Mutations in a helical minibinder against the sigma factor SigX

The starting design was a 64-residue, three-helix minibinder that sat with its first helix laid across the RNA polymerase sigma factor SigX from an uncultured Blautia species. All structures and outcomes described here came from computation, and none was measured.

Target sequence: MNNAEFQEFYEKYYEFSTRIANKIVKSHVVAEDISQETFFNLYKIKDALDCSSELRLQGLVAKAAVNKARDYLRKNYTKREIFQMDQIGQEKYLESVEDQFLDVEKKKYMFKALENLRKKNKKNYEIYVAIKILDIPPERVALVYKMSKNNVNNRIYRTKQWLMEEYTRIYDSFG

Starting binder sequence: SPYIEQQRLFIEVAIAAFYLKEEMLVKGNDEKAREFQDILLDLMDGEITPEEAAEQVQEVEDSL

A model of the two together, with the target as the first chain:
């Protein structure tokens, strides 16, 4: 990728990079700094970047921004605080982009907690994953599981609390 | 009802694709994790039907 191509790449993906970082660090000011560092690091390797695929470039930007945002969190927050931030701040976006580019160790602990939930209560696992991770509308899930929306919401609240405790237990066992 | 059964298949396949993607990430198989993730996104975006997604998930799983 030459300098002109890199400038176009930066202009196209800078706001995307900032939004991804902000989902993780929950601070627009910090997210802007992370985005600037992300593109500075990508510039250092621009000659190795393949500009022929927008999907690969978008995935690369997302991965780079997530990695830099994780580095920031590891320097500034405890591992328990990081877990709480991820669970509290999740909103409209599919978490798939963040899931792909989150730290492998953090994913191992969260996956283990989710697997333990699945073994303990398969219904609550399915409801939690569908709504909180996959952002499927609660009314669709309530219809399929033949529950009221209030019952679904109560299950999600209790399940989230249990997951936070289980994640912490697993994390502390490796700490 | 046919609508409820289609919604059930949608949710079931989405949860399965998510689980398999996460399992591949934990195992360090980023290529297969990406394949499951792409199926999940196509399903969630309405680009493929739940039936098509189930077939594609099975094909990736068979390639392991």
């Amino acid at each position: 990728m030459n300098n002109a191509e890199f400038q176009e790449f930066y202009e196209k993906y800078y706001e995307f990079s900032t939004r991804i970082a902000n989902k993780i660090v929950k601070s627009h000011v910090v997210a802007e700094d992370i985005s600037q560092e992300t593109f500075f690091n990508l510039y250092k390797i621009k000659d190795a970047l393949d500009c022929s695929s927008e999907l690969r470039l978008q995935g690369l930007v997302a991965k780079a921004a997530v990695n830099k945002a994780r580095d920031y969190l590891r320097k500034n927050y405890t591992k328990r605080e990081i877990f709480q931030m991820d669970q509290i701040g999740q909103e409209k976006y599919l978490e798939s982009v963040e899931d792909q580019f989150l730290d492998v160790e953090k994913k191992k602990y969260m996956f283990k907690a989710l697997e333990n939930l699945r073994k303990k209560n398969k219904k609550n696992y399915e409801i939690y994953v569908a709504i909180k991770i996959l952002d499927i509308p609660p009314e669709r899930v309530a219809l399929v599981y033949k529950m009221s929306k209030n019952n679904v919401n109560n299950r999600i609240y209790r399940t989230k609390q249990w997951l936070m405790e289980e994640y912490t237990r697993i994390y502390d066992s490796f700490g | 009802s046919p609508y409820i059964e289609q919604q059930r298949l949608f949710i079931e396949v989405a949860i399965a694709a998510f689980y398999l993607k996460e399992e591949m990430l934990v195992k360090g198989n980023d290529e297969k994790a990406r394949e499951f993730q792409d199926i999940l996104l196509d399903l969630m975006d309405g680009e493929i039907t739940p039936e098509e997604a189930a077939e594609q998930v099975q094909e990736v799983e068979d390639s392991l």

At one end of helix 1, binder residues Y3, I4, R8, F10 and I11 covered a patch formed by target I136, R140, V141, L143 and V144, and binder Q7 hydrogen-bonded to target R140. In the middle, binder I15 lay against target E126, and binder F18 against target V129, I133 and L134. Toward the far end, binder Y19, E22 and V26 gathered around target F111, with Y19 also reaching target E115 and R118. Helix 2 contributed L40 and M44, both resting on target L134. Below, residues belong to the binder unless marked as the target's.

Round 1. The R8I+R34E+L40F variant was predicted to associate far less readily than the starting design, which was retained. I8 still lay on target V144, F40 still met target L134, and position 34 in helix 2 had no stable contact with either charge. However, the binder shifted and Y3 left target L143. The loss could not be assigned to any one mutation.

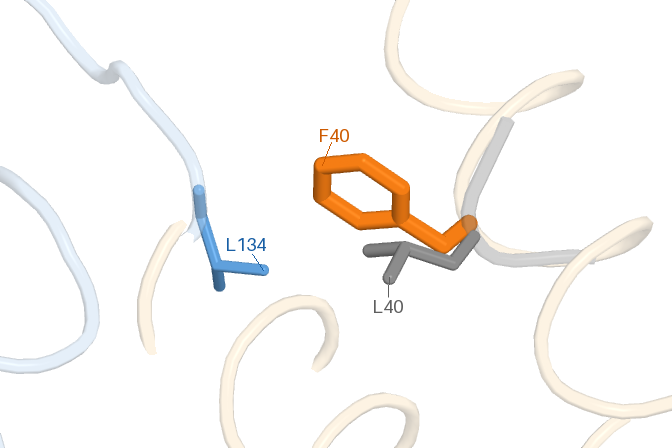
L40F beside target L134, with the old binder overlaid on the new pose and, as in all close-ups, the old side chain gray, the new one orange and target residues blue. Here and below, any dashes link polar atoms that lie close in one sampled model; the text counts only contacts that most of the models share.

Round 2. As a result of V26Q, predicted affinity increased, and the variant became the best design so far. In helix 1, valine had rested against target K108 and F111, whereas glutamine only grazed F111 in an altered pose. A polar side chain may suit this edge of the interface, but the contacts themselves did not explain the gain.

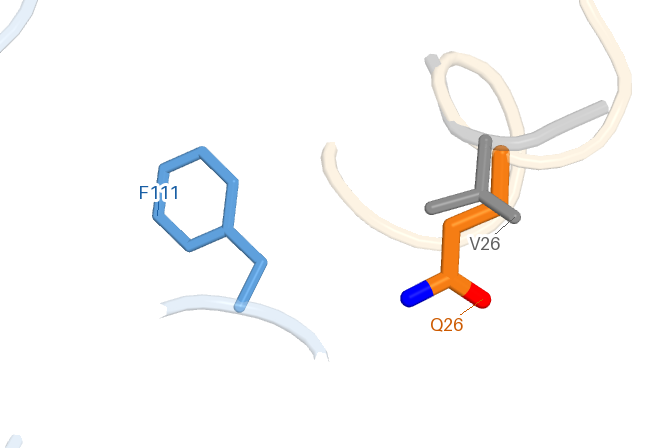
V26Q near target F111, with the old binder overlaid on the new pose.

Round 3. Q7R+Q37T was flagged for a large predicted loss of affinity and was dropped. R7 replaced a hydrogen bond to target R140 with a close approach of like charges, a plausible source of repulsion. The binder moved, taking Y3 and I4 off target L143. Helix 2 found new partners, with T37 and D38 meeting target R74 and L41 meeting target L73, but these evidently did not compensate.

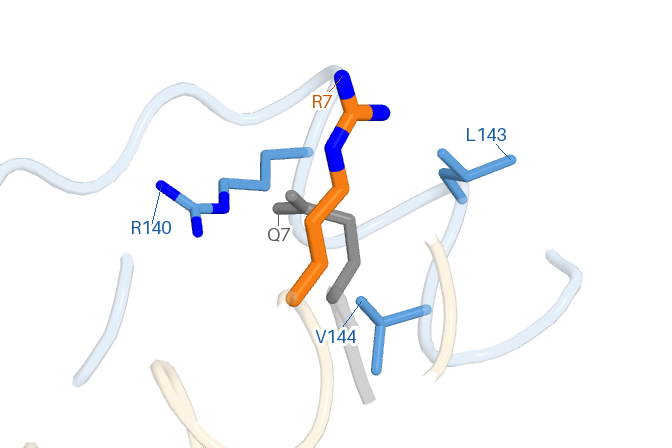
Q7R with target R140, L143 and V144.

Round 4. A14V+R34H probably left the binder holding the target less tightly, according to the prediction, and was not kept. A14 in helix 1 had only brushed target L134, while valine pressed against it. Position 34 remained without a steady partner. The branched side chain may have crowded the area around target L134, although the added contact alone did not account for the loss.

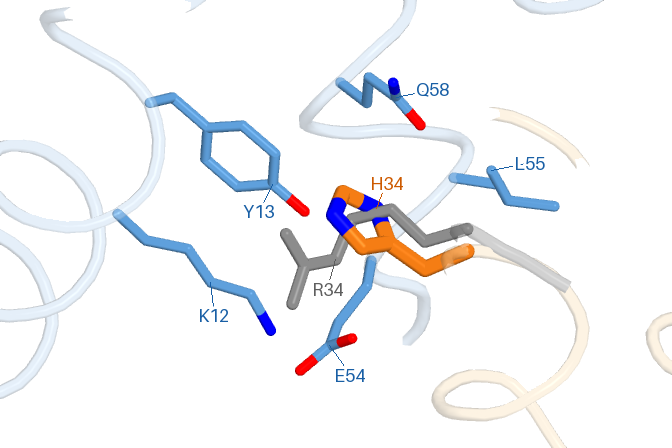
R34H with target K12, Y13, E54, L55 and Q58.

Round 5. The L41Q+D42E variant was predicted to associate more readily than the best design so far, and replaced it. L41 in helix 2 had touched target Y93, but neither Q41 nor E42 made a lasting contact. The binder settled differently, bringing I11 onto target I136 and loop residue E47 into a salt bridge with target K63. The benefit therefore appeared indirect, and the share of each mutation was unknown.

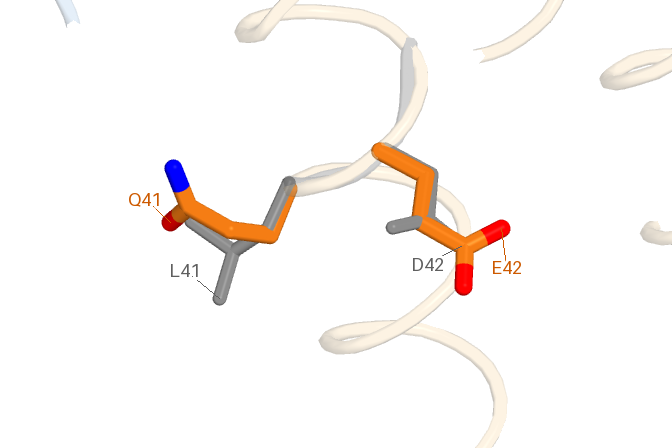
L41Q+D42E, with the old binder overlaid on the new pose and no target residue near enough to be drawn.

Round 6. With Q6E+V60L, predicted affinity held about level, and the best design so far was unchanged. Glutamate, similar in shape to glutamine, lay against target L55 as before, and position 60 in helix 3 stayed clear of the interface. Q7 came to rest on target R140 without evident benefit.

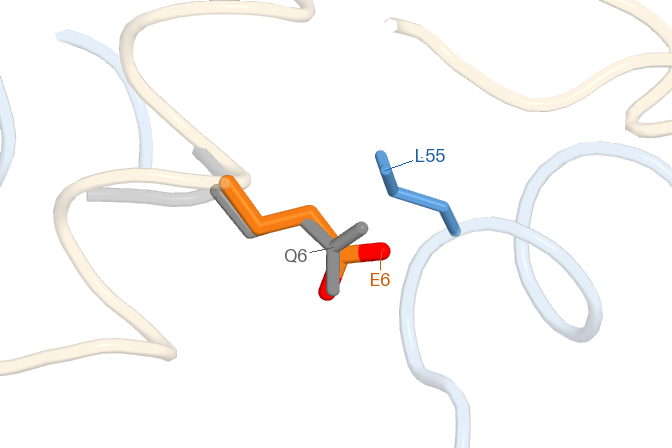
Q6E beside target L55.

Round 7. F18L+Q26E was flagged for a predicted loss of affinity and was set aside. Leucine kept target I133 and L134 but no longer reached target V129, suggesting that it filled this hydrophobic patch less completely than the aromatic ring. E26 also gave up the contact that Q26 had made with target F111, so either mutation could have contributed.

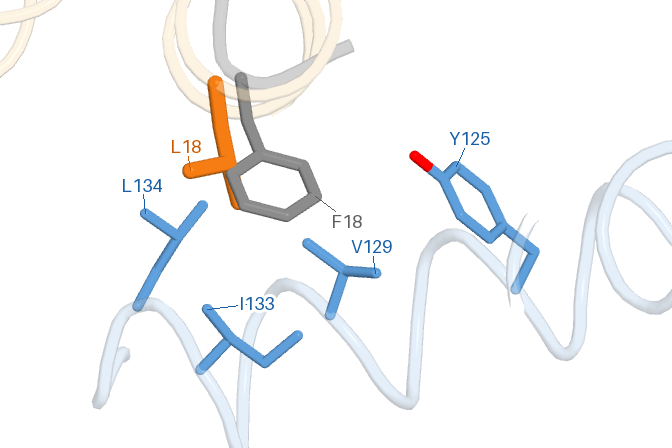
F18L with target Y125, V129, I133 and L134.

Round 8. E22A+L40F left the binder with a much weaker predicted hold on the target and was discarded. Both new side chains kept their partners, A22 on target F111 and F40 on target L134, and F18 gained target L114. Yet M44 came off target L134, and the salt bridge between E47 and target K63 broke. As in round 1, a large loss accompanied L40F, with another mutation obscuring the cause.

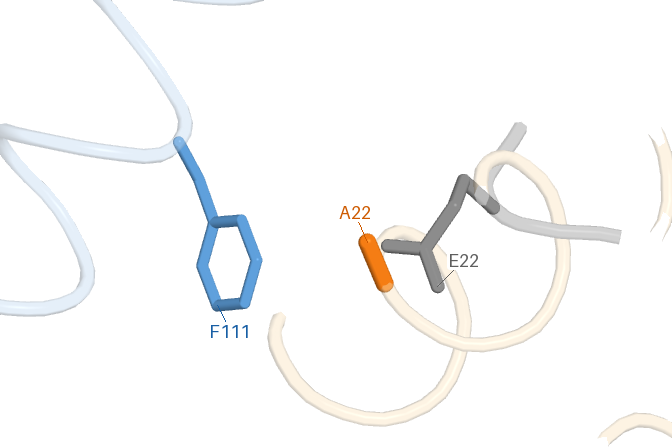
E22A beside target F111.

Round 9. The I4L variant was predicted to associate less readily than the best design so far and was not adopted. Leucine kept target L143 and added target V144, but Y3 lost target L143 and E47 lost its bridge to target K63. In this design, moving the side-chain branch seemed enough to disturb other contacts.

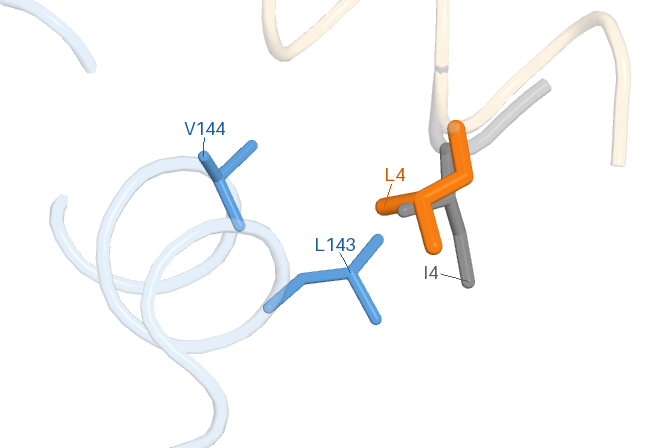
I4L with target L143 and V144.

Round 10. As a result of L40F alone, predicted affinity fell sharply, and leucine was retained. F40 still touched target L134, but the binder shifted, separating M44 from target L134, I11 from target I136 and E47 from target K63. New contacts of I15 with target Y125 and Y19 with target F111 did not offset this. The ring was probably too bulky for the site, which could also explain rounds 1 and 8.

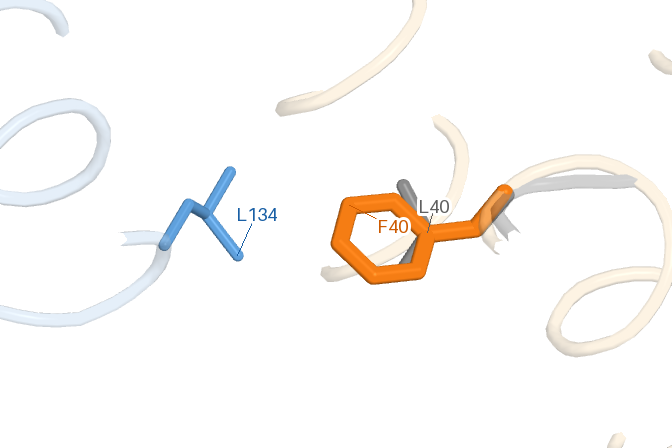
L40F beside target L134, with the old binder overlaid on the new pose.

Round 11. I15R+G46E was flagged for a large drop in predicted affinity and went no further. Isoleucine had rested on target E126; arginine formed a salt bridge with it and also reached target Y125 and V129, while Y19 gained target F111 and E115. In the loop, however, replacing G46 removed a backbone hydrogen bond to target R56. The pose changed, and M44 and E47 lost their partners. The loop may need glycine's flexibility, though the mutations were not separated.

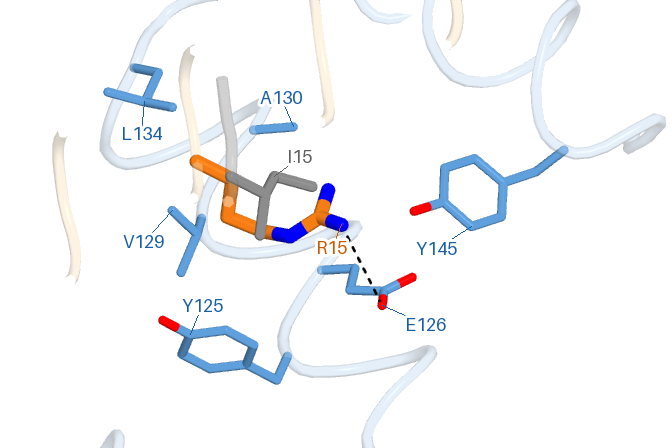
I15R with target Y125, E126, V129, A130, L134 and Y145.

Round 12. I4K+P50L probably left the binder attached far less tightly, by the prediction, and was abandoned. Lysine moved from target L143 to target V144 and K146, bringing like charges together. In helix 3, L50 lost the contact that proline had made with target L55. The binder was displaced, with I11 leaving target I136 and E47 leaving target K63.

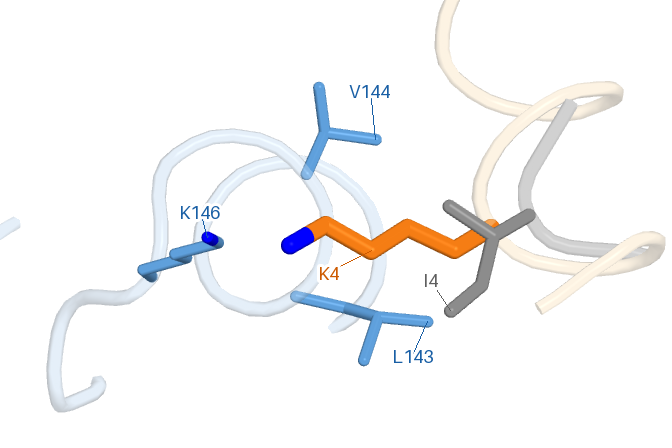
I4K with target L143, V144 and K146, the old binder overlaid on the new pose.

Round 13. The Y3A+D45P variant was predicted to associate less readily than the best design so far, which stood. Y3 had lain on target E54 and L143 and hydrogen-bonded to target R140, all beyond the reach of alanine. P45 lost the light contacts of aspartate with target G59, L60 and K63, and may have distorted the end of helix 2. M44 gained target I136, but I11 lost it, and the E47 salt bridge opened.

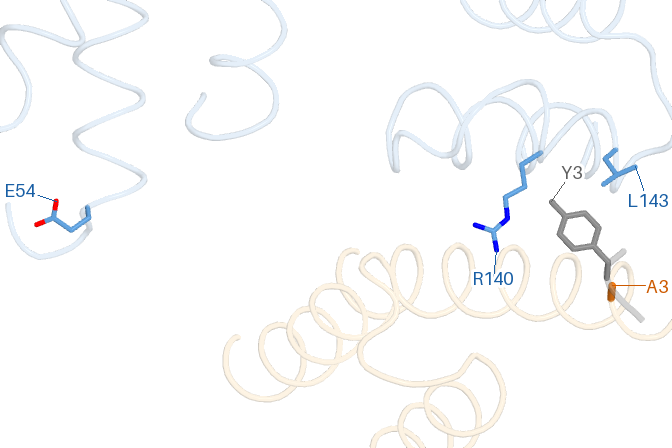
Y3A with target E54, R140 and L143.

Round 14. As a result of Y19R+E23I+K27E, predicted affinity rose, and all three mutations were carried forward. Like tyrosine, R19 lay along target R118, but it added a salt bridge to target E115 that may have outweighed the nearby positive charge. I23 set a hydrophobic side chain against target F111, which glutamate had only skimmed. Position 27 stayed out of contact, and I15 gained target V129.

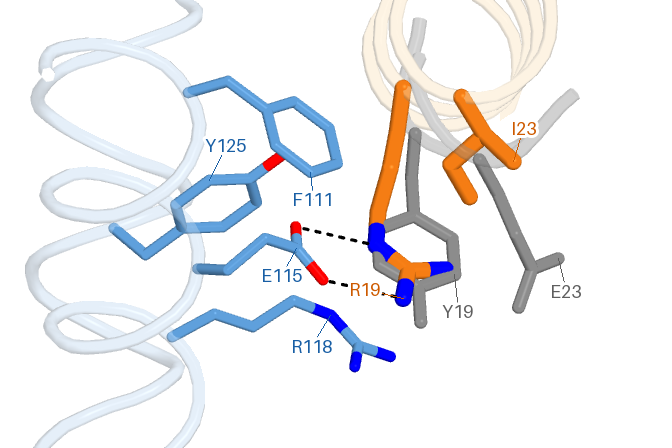
Y19R+E23I with target F111, E115, R118 and Y125.

Round 15. The reversion R19Y was flagged for a predicted decline in affinity, so arginine stayed. Tyrosine hydrogen-bonded to target R118 but could not replace the salt bridge to target E115. I15 also left target V129, and I23 left target F111. This single change showed that R19 contributed in the new design, perhaps partly by holding its neighbours in place.

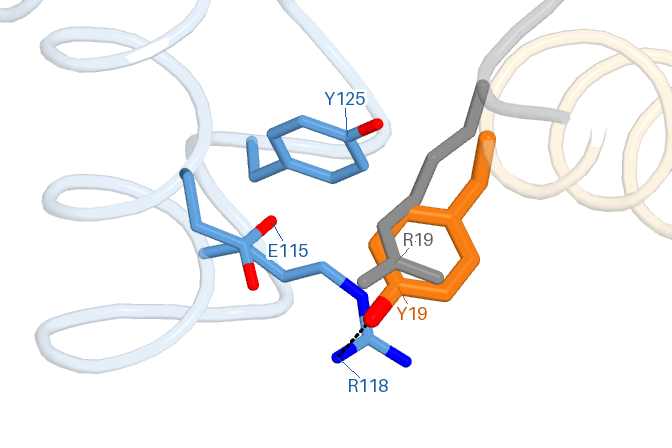
R19Y with target E115, R118 and Y125.

Round 16. E22P left the binder with far lower predicted affinity and was rejected. Proline still touched target F111, but the pose moved, I23 and Q26 both lost that residue, and I15 lost target V129, while F18 gained target L114. Proline lacks the backbone hydrogen that a helix needs, so it probably deformed helix 1.

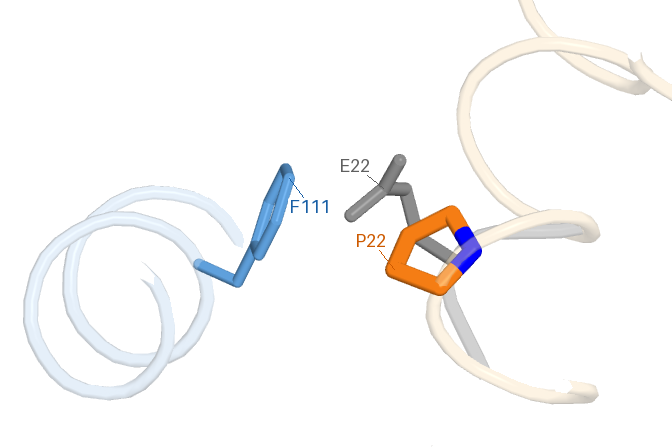
E22P beside target F111.

Round 17. The R19K+D45F variant was predicted to associate less readily than the best design so far and was not kept. Lysine remained close to the positive target R118 without bridging to target E115, and I15 again lost target V129. F45 extended the contact with target K63 to target A62 and V66. Positive charge alone at position 19 seemed insufficient, although D45F may have shared in the loss.

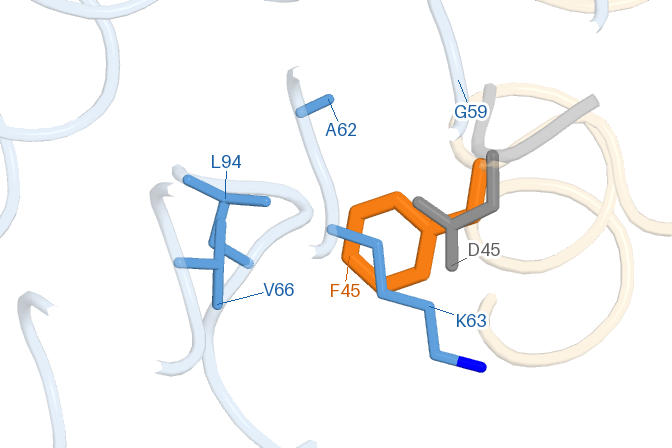
D45F with target G59, A62, K63, V66 and L94.

Round 18. With Y3E+I4L+F18Y, predicted affinity was essentially unchanged, and the variant was not adopted. Y18 preserved the ring's contacts with target V129, I133 and L134. E3 lost target L143, while L4 covered both target L143 and V144. Since I4L alone had been unfavorable in round 9, its effect apparently depended on context or was offset here.

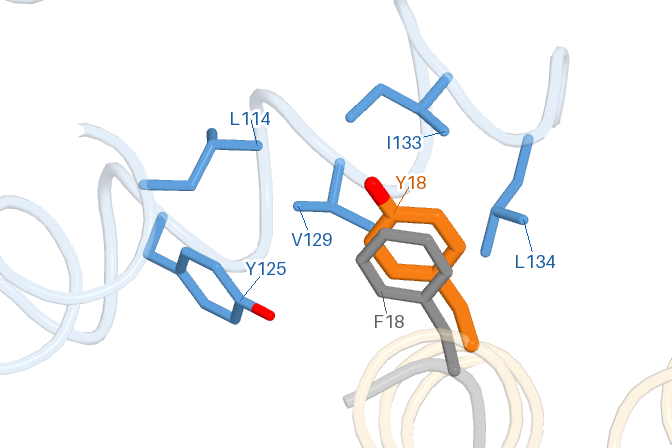
F18Y with target L114, Y125, V129, I133 and L134.

Round 19. Y3L+F18I+D45E was flagged for a steep predicted loss of affinity and was dropped. I18 only brushed target V129, I133 and L134, along with target L94, E95 and S96. L3 left target L143 and just grazed target S52, while E45 kept target K63. Because losing the Y3 contact had been tolerated in round 18, removal of the ring at position 18 was the likeliest cause.

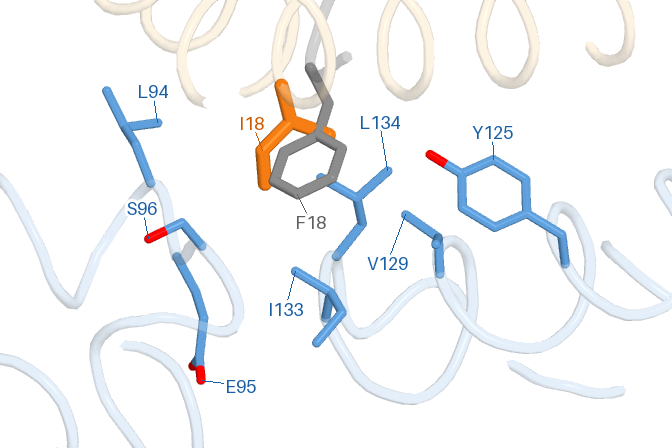
F18I with target L94, E95, S96, Y125, V129, I133 and L134.

The best design overall was that of round 14, carrying Y19R+E23I+V26Q+K27E+L41Q+D42E. Its predicted binding was far stronger than that of the starting design, and its interface was modelled with confidence.

Final binder sequence: SPYIEQQRLFIEVAIAAFRLKEIMLQEGNDEKAREFQDILQELMDGEITPEEAAEQVQEVEDSL

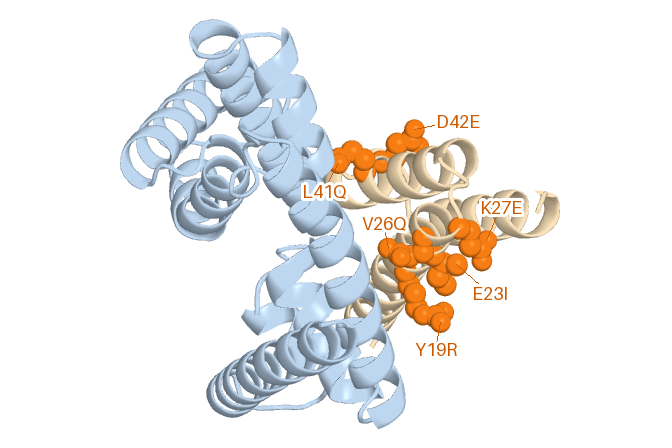
The final complex, with the target pale blue, the binder pale orange and side chains that differ from the start shown as orange spheres.

Overall, the predictions favored an unbroken helix 1 presenting a largely hydrophobic face. Y3, I4, R8, F10, I11 and I15 covered the target surface from V129 to V144, with isoleucine preferred at position 4 and position 3 apparently more tolerant. Around target V129, I133 and L134, the predictions favored an aromatic ring at position 18, supported by M44 and by leucine at position 40. Arginine at position 19 paired with target E115, while E22, the hydrophobic I23 and the polar Q26 surrounded target F111. Polar residues suited positions 41 and 42, and G46, E47 and P50 added contacts with target R56, K63 and L55.

The clearest things to avoid were phenylalanine at position 40 and proline at position 22. On evidence from combined mutations, the predictions also disfavored positive charges at positions 4 and 7 near target K146 and R140, aliphatic residues at position 18, and replacement of G46. An added local contact was often not enough when others across the interface were lost.